A nanobody against Candidatus Hydrogenedentes 2-amino-4-hydroxy-6-hydroxymethyldihydropteridine pyrophosphokinase

The site on this folate-pathway enzyme mixed nonpolar side chains with acids and many arginines, so a binder had to cover greasy patches while accommodating charges of both signs. All structures and binding outcomes here were computed, and none was measured.

Target sequence: MERCLVGVGSNIDPEENIAEGLLLLGRRVRIVAVSPFYVTAPIGRPEQPDYLNGVVVVEHGDGPAALRDEILRPVEAARGRERTADAYAARTLDLDVLLYGDRACPGAGMVLPDPHLWERPFLAAAALELDPDLAVPGTGRLLRGLADPDAVAACRRADAFSERIREMVER

Starting nanobody: EVQLVESGGGLVQTGGSLRLSCTASGSISIFFFLGWYRQVPGTQYELVAGINSDGPPIYEDSVKGRFTISRDNAKNTLYLQMNSLKPEDTGMYYCAGTFRRNREASWGQGTQVTVSS

Numbering runs sequentially along each chain, without an antibody scheme. Residues are the binder's unless labelled as the target's.

Step 1. The mutations were F to D at position 32 (CDR1) and E to S at position 104 (CDR3). F32 had rested against target H116, E119 and R120, while E104 grazed target R68 and G109. The binder was now predicted to bind far less readily than the starting design. No reliable complex emerged. Replacing a broad ring with an acid near target E119 may have cost packing and added repulsion.

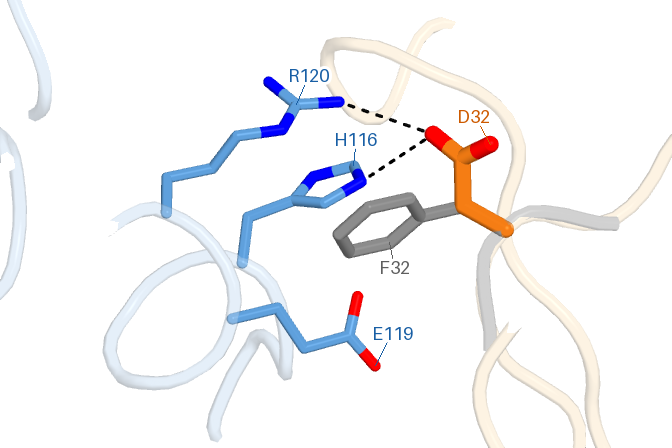
F to D at position 32 beside target H116, E119 and R120, with the old side chain gray, the new one orange and target residues blue. Only one of the repeated predictions is pictured each time, with dashes for its possible hydrogen bonds; only those that persist from model to model count as bonds in the text.

Step 2. F to I at position 32 came with F to Y at position 33, whose CDR1 ring had lain against target P115, W118 and E119. In their presence, predicted binding appeared greatly diminished. Again the binder found no dependable placement. Branched isoleucine perhaps could not replace the flat ring at 32, though the tyrosine's share was unknown.

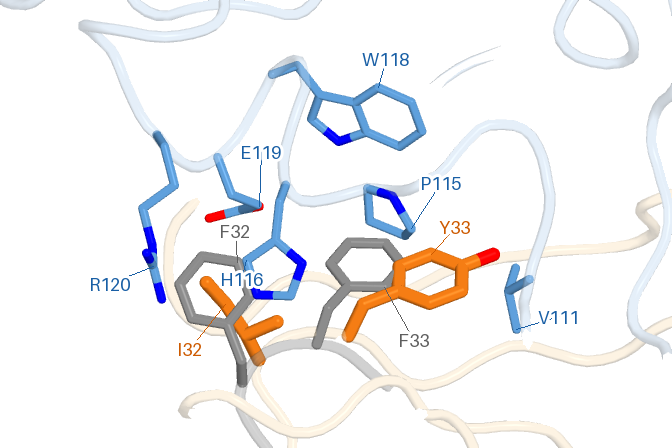
F to I at position 32 and F to Y at position 33, with target P115, H116 and W118 to R120.

Step 3. Next came I to L at position 58 (CDR2) and A to G at position 105 (CDR3). I58 had touched target W118 and L146; A105 had touched target M110 and V111 and shared a backbone hydrogen bond with target G109. This binder was predicted to bind more strongly and became the running best. L58 retained only target L146, and G105 only its hydrogen bond, but R101 gained contacts with target I43, Y51 and Y88. Glycine may have let CDR3 settle differently, although neither mutation was tested alone.

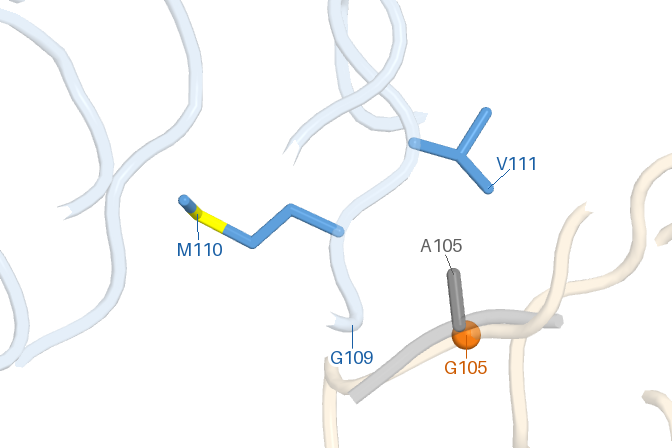
A to G at position 105, with target G109, M110 and V111.

Step 4. F to Y at position 33 was paired with L to Q at position 58. F33 had contacted target P115 and E119, and L58 target L146. Our model suggested that the pair hindered recognition. Y33 kept the same partners. Q58 left target L146 to hydrogen-bond with target W118 and E119, and Y59 lost its backbone bond to target R141. The new polar contacts probably did not repay these losses.

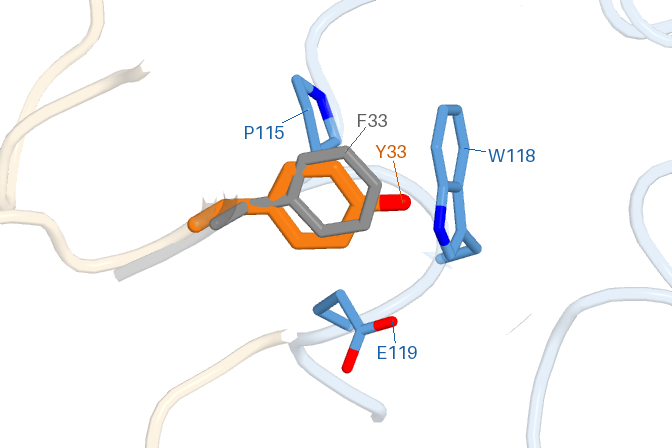
F to Y at position 33, with target P115, W118 and E119.

Step 5. CDR3 received F to V at position 99 and G to D at position 105. Their backbones had hydrogen-bonded to target H116 and G109, respectively. The binder was now expected to bind far less readily. Its placement became uncertain. Aspartate may have fitted poorly where alanine had once met nonpolar target M110 and V111.

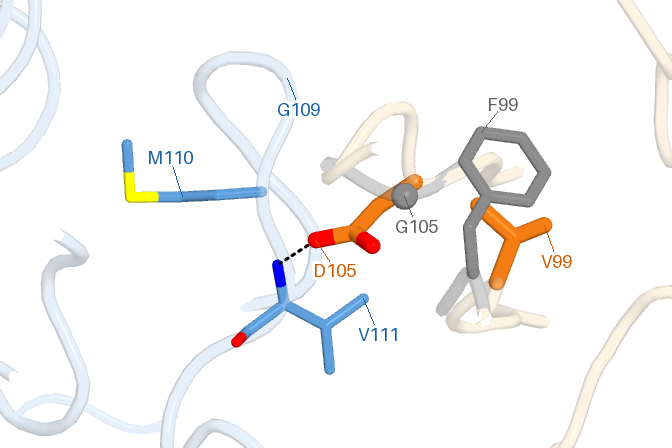
G to D at position 105 and F to V at position 99, with target G109, M110 and V111.

Step 6. F to Y at position 33 returned, alongside P to R at position 56 (CDR2). F33 had touched target P115 and E119; P56 had no lasting partner. With these mutations, predicted binding appeared enhanced, and both entered the running best. Y33 also reached target W118, and N52 packed against target E119, while R56 made no stable contact. Tyrosine had not reached that tryptophan in step 4, so its fit probably depended on the accompanying CDR2 residues.

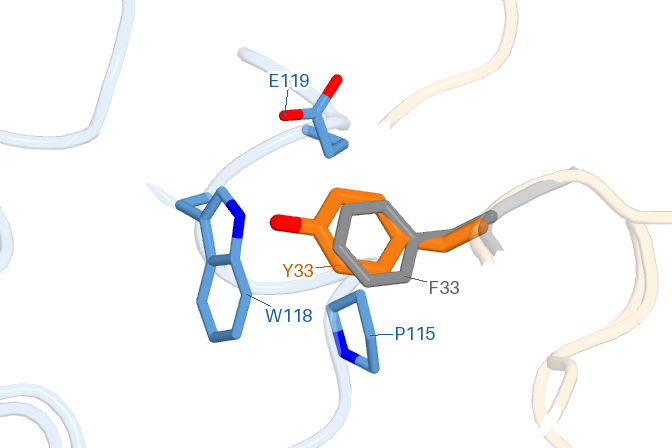
F to Y at position 33 beside target P115, W118 and E119.

Step 7. CDR3 took R to S at position 101 and N to T at position 102. R101 had sat near the like-charged target R91, and N102 brushed target D96 and H116. This binder was predicted to bind about as strongly as the running best, which stayed. S101 touched target A87, T102 skimmed target H116, and R100 lost its backbone bond to target R120. Relief from repulsion may have offset that loss.

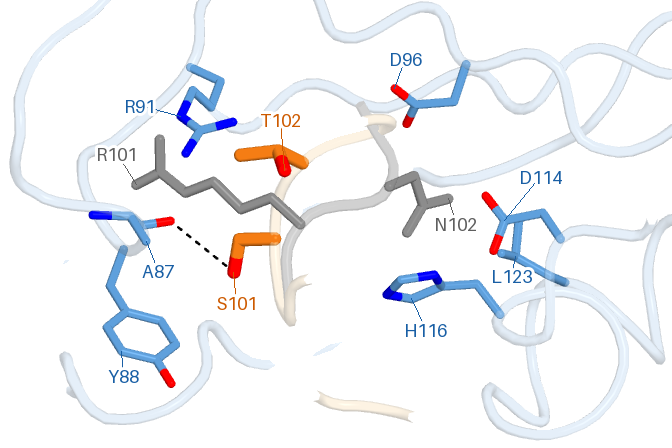
R to S at position 101 and N to T at position 102, with target A87, R91, D96 and H116.

Step 8. R to S at position 56 accompanied R to K at position 100 (CDR3). R56 had lacked a steady partner; the R100 backbone had bonded to target H116 and R120, despite the latter's like charge. Our model suggested that the pair severely hindered recognition. Neither new residue held a contact. S53 gained hydrogen bonds to target E119, but N52 lost its own, and Y33 slipped off target W118 and E119. Keeping the charge at 100 apparently could not preserve the arrangement, though either mutation might have disturbed it.

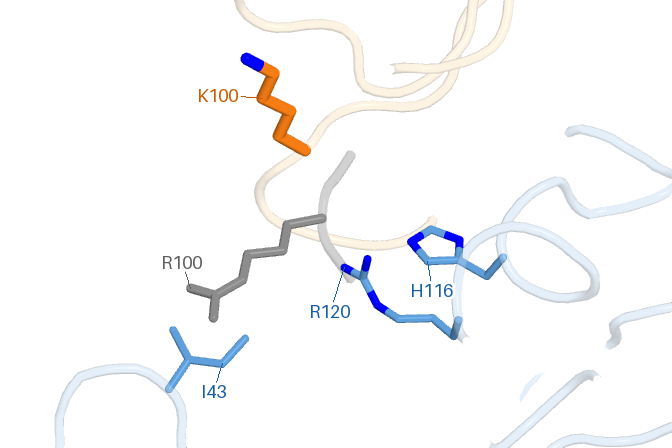
R to K at position 100, with target I43, H116 and R120.

Step 9. The mutations were F to L at position 32 and A to P at position 96 (CDR3). F32 had covered target H116, E119 and R120; A96 grazed target P106 and V111. The binder was now predicted to bind much less readily. P96 packed against target P106, but L32 reached only target H116. Leucine seemed too small to span the patch, and proline may also have strained the loop's base.

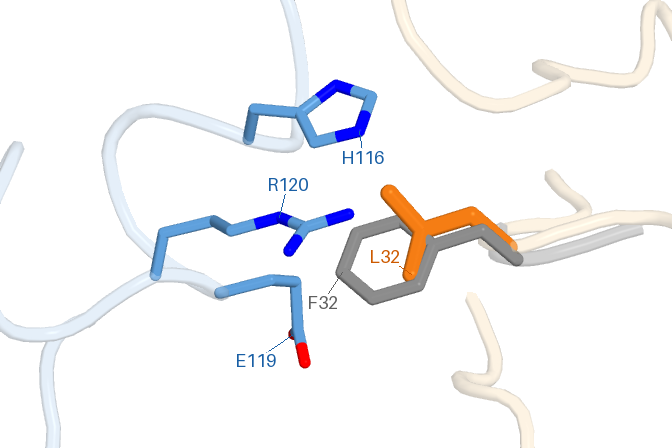
F to L at position 32, with target H116, E119 and R120.

Step 10. N to T at position 52 (CDR2) came with N to G at position 102. N52 had packed against and hydrogen-bonded to target E119; N102 lightly touched target D96 and H116. In their presence, computed binding appeared sharply diminished. T52 kept the packing without the bond, G102 remained marginal, and R103 approached target R73, R81 and R91. The missing bond and the crowded positive charges were both plausible causes.

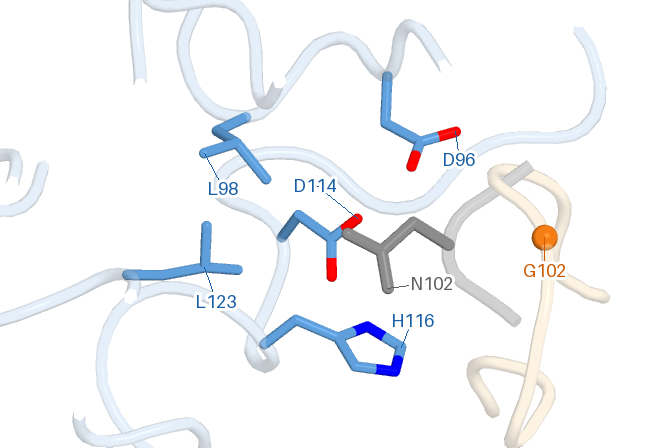
N to G at position 102, with target D96, D114 and H116.

Step 11. Y to D at position 33 was combined with Y to G at position 59 (CDR2). Y33 had leaned on target P115, W118 and E119, and the Y59 backbone had bonded to target R141. This binder was predicted to bind far more weakly than the running best. No credible pose remained. Aspartate probably suited neither the target's rings nor its glutamate, and glycine may have loosened CDR2.

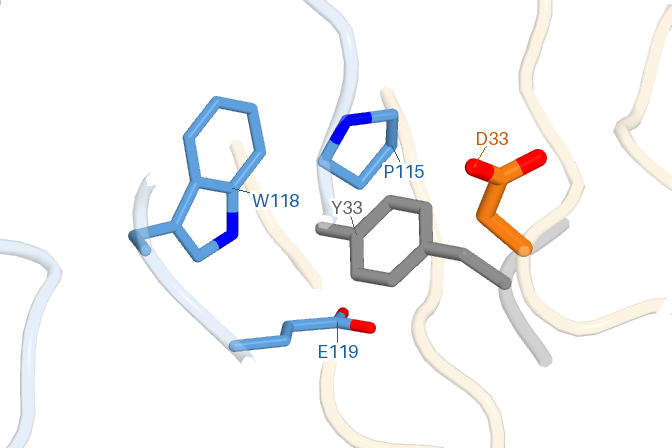
Y to D at position 33, with target P115, W118 and E119.

Step 12. CDR3 received R to K at position 101 and E to D at position 104. R101 had lain near target R91, and E104 had no persistent contact. Our model suggested that the pair enhanced recognition, and both were carried forward. K101 hydrogen-bonded to target N53 and, through its backbone, H116. D104 formed salt bridges with target R68 and R73. Elsewhere, R56 paired with target E119 and N102 with target D94. Both charges were conserved, so the gain probably came from side-chain length and shape placing them better.

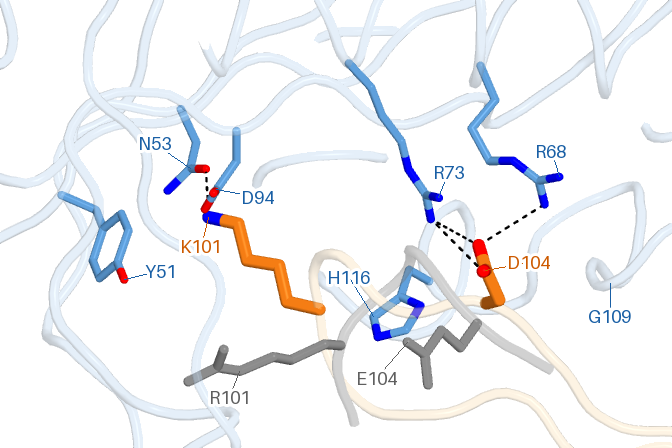
R to K at position 101 and E to D at position 104, with target N53, R68, R73 and H116.

Step 13. CDR3 took T to V at position 98 and F to I at position 99. T98 had touched target P115, and F99 skimmed target H116. The binder was expected to bind about as before, and neither mutation was kept. V98 added target V111, while I99 had no firm contact. R103 gained salt bridges to target D96 and D114, but D104 lost target R68, plausibly an even trade. Tolerance here hinted that aspartate had been the problem in step 5.

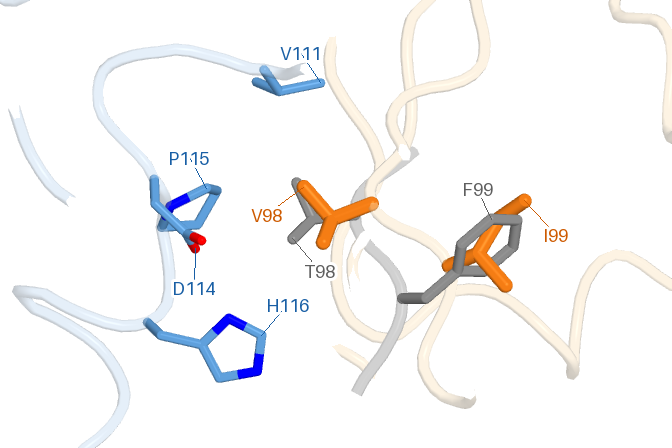
T to V at position 98 and F to I at position 99, with target V111, P115 and H116.

Step 14. I to A at position 30 (CDR1) joined T to V at position 98. I30 had no regular partner, and T98 touched target P115. With these mutations, predicted binding appeared essentially unaffected, so the running best stood. A30 stayed free, and V98 again reached target V111. R103 paired with target D96 while N102 lost its bond to target D94, so gains and losses seemed to cancel.

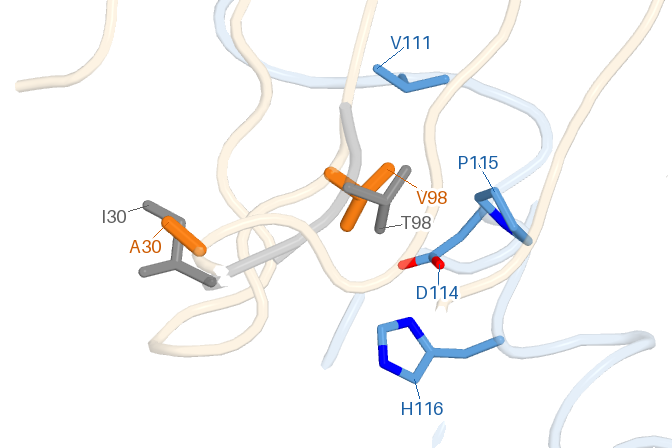
T to V at position 98 and I to A at position 30, with target V111 and P115.

Step 15. The mutations were Y to G at position 59 and G to N at position 97 (CDR3). The Y59 backbone had bonded to target R141, and G97 grazed target V111. This binder was predicted to bind far more weakly than the running best. No trustworthy complex formed. Glycine can make the same backbone bond, so contacts alone did not explain this; a slacker CDR2 or crowding at 97 might.

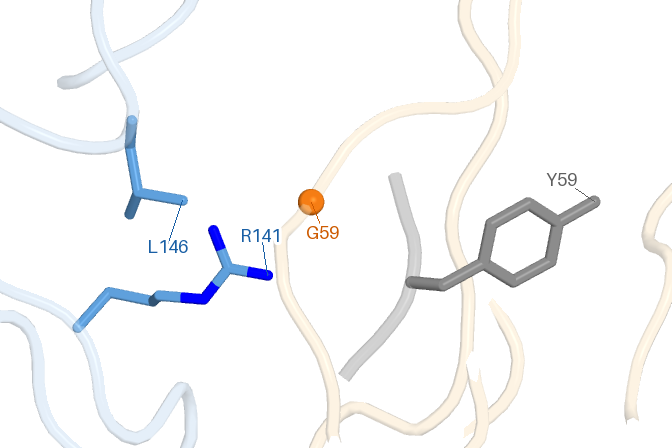
Y to G at position 59, laid onto the earlier design's pose, with target R141 and L146.

The best design overall came from step 12 and carried Y33, R56, L58, K101, D104 and G105. It had a confidently modelled interface and was predicted to bind far better than the start.

Final nanobody: EVQLVESGGGLVQTGGSLRLSCTASGSISIFFYLGWYRQVPGTQYELVAGINSDGRPLYEDSVKGRFTISRDNAKNTLYLQMNSLKPEDTGMYYCAGTFRKNRDGSWGQGTQVTVSS

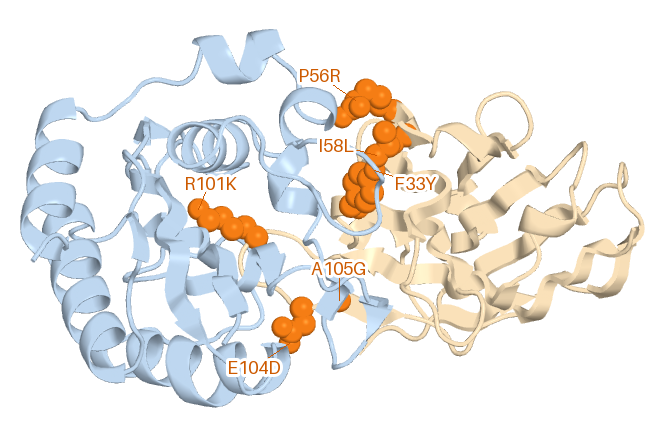
The final complex, with the target pale blue, the binder pale orange and side chains differing from the start as orange spheres.

Because mutations came in pairs, single-position preferences remained inferences. The predictions favored aromatic rings at 32 and 33 over the target's P115 to R120 stretch, with N52 and R56 engaging target E119 and a nonpolar residue at 58 against target L146. In CDR3 they favored R100, lysine at 101 toward target N53, a short acid at 104 between target R68 and R73, and glycine at 105 beside target G109. Framework Y37, Y45, L47 and W107 supplied packing, and D61 paired with target R141. Positions 30, 98 and 99 tolerated some nonpolar replacements. The predictions argued against smaller side chains at 32, aspartate at 33 or 105, glycine at 59, losing the hydrogen bond at 52, and crowding positive charge against the target's arginines.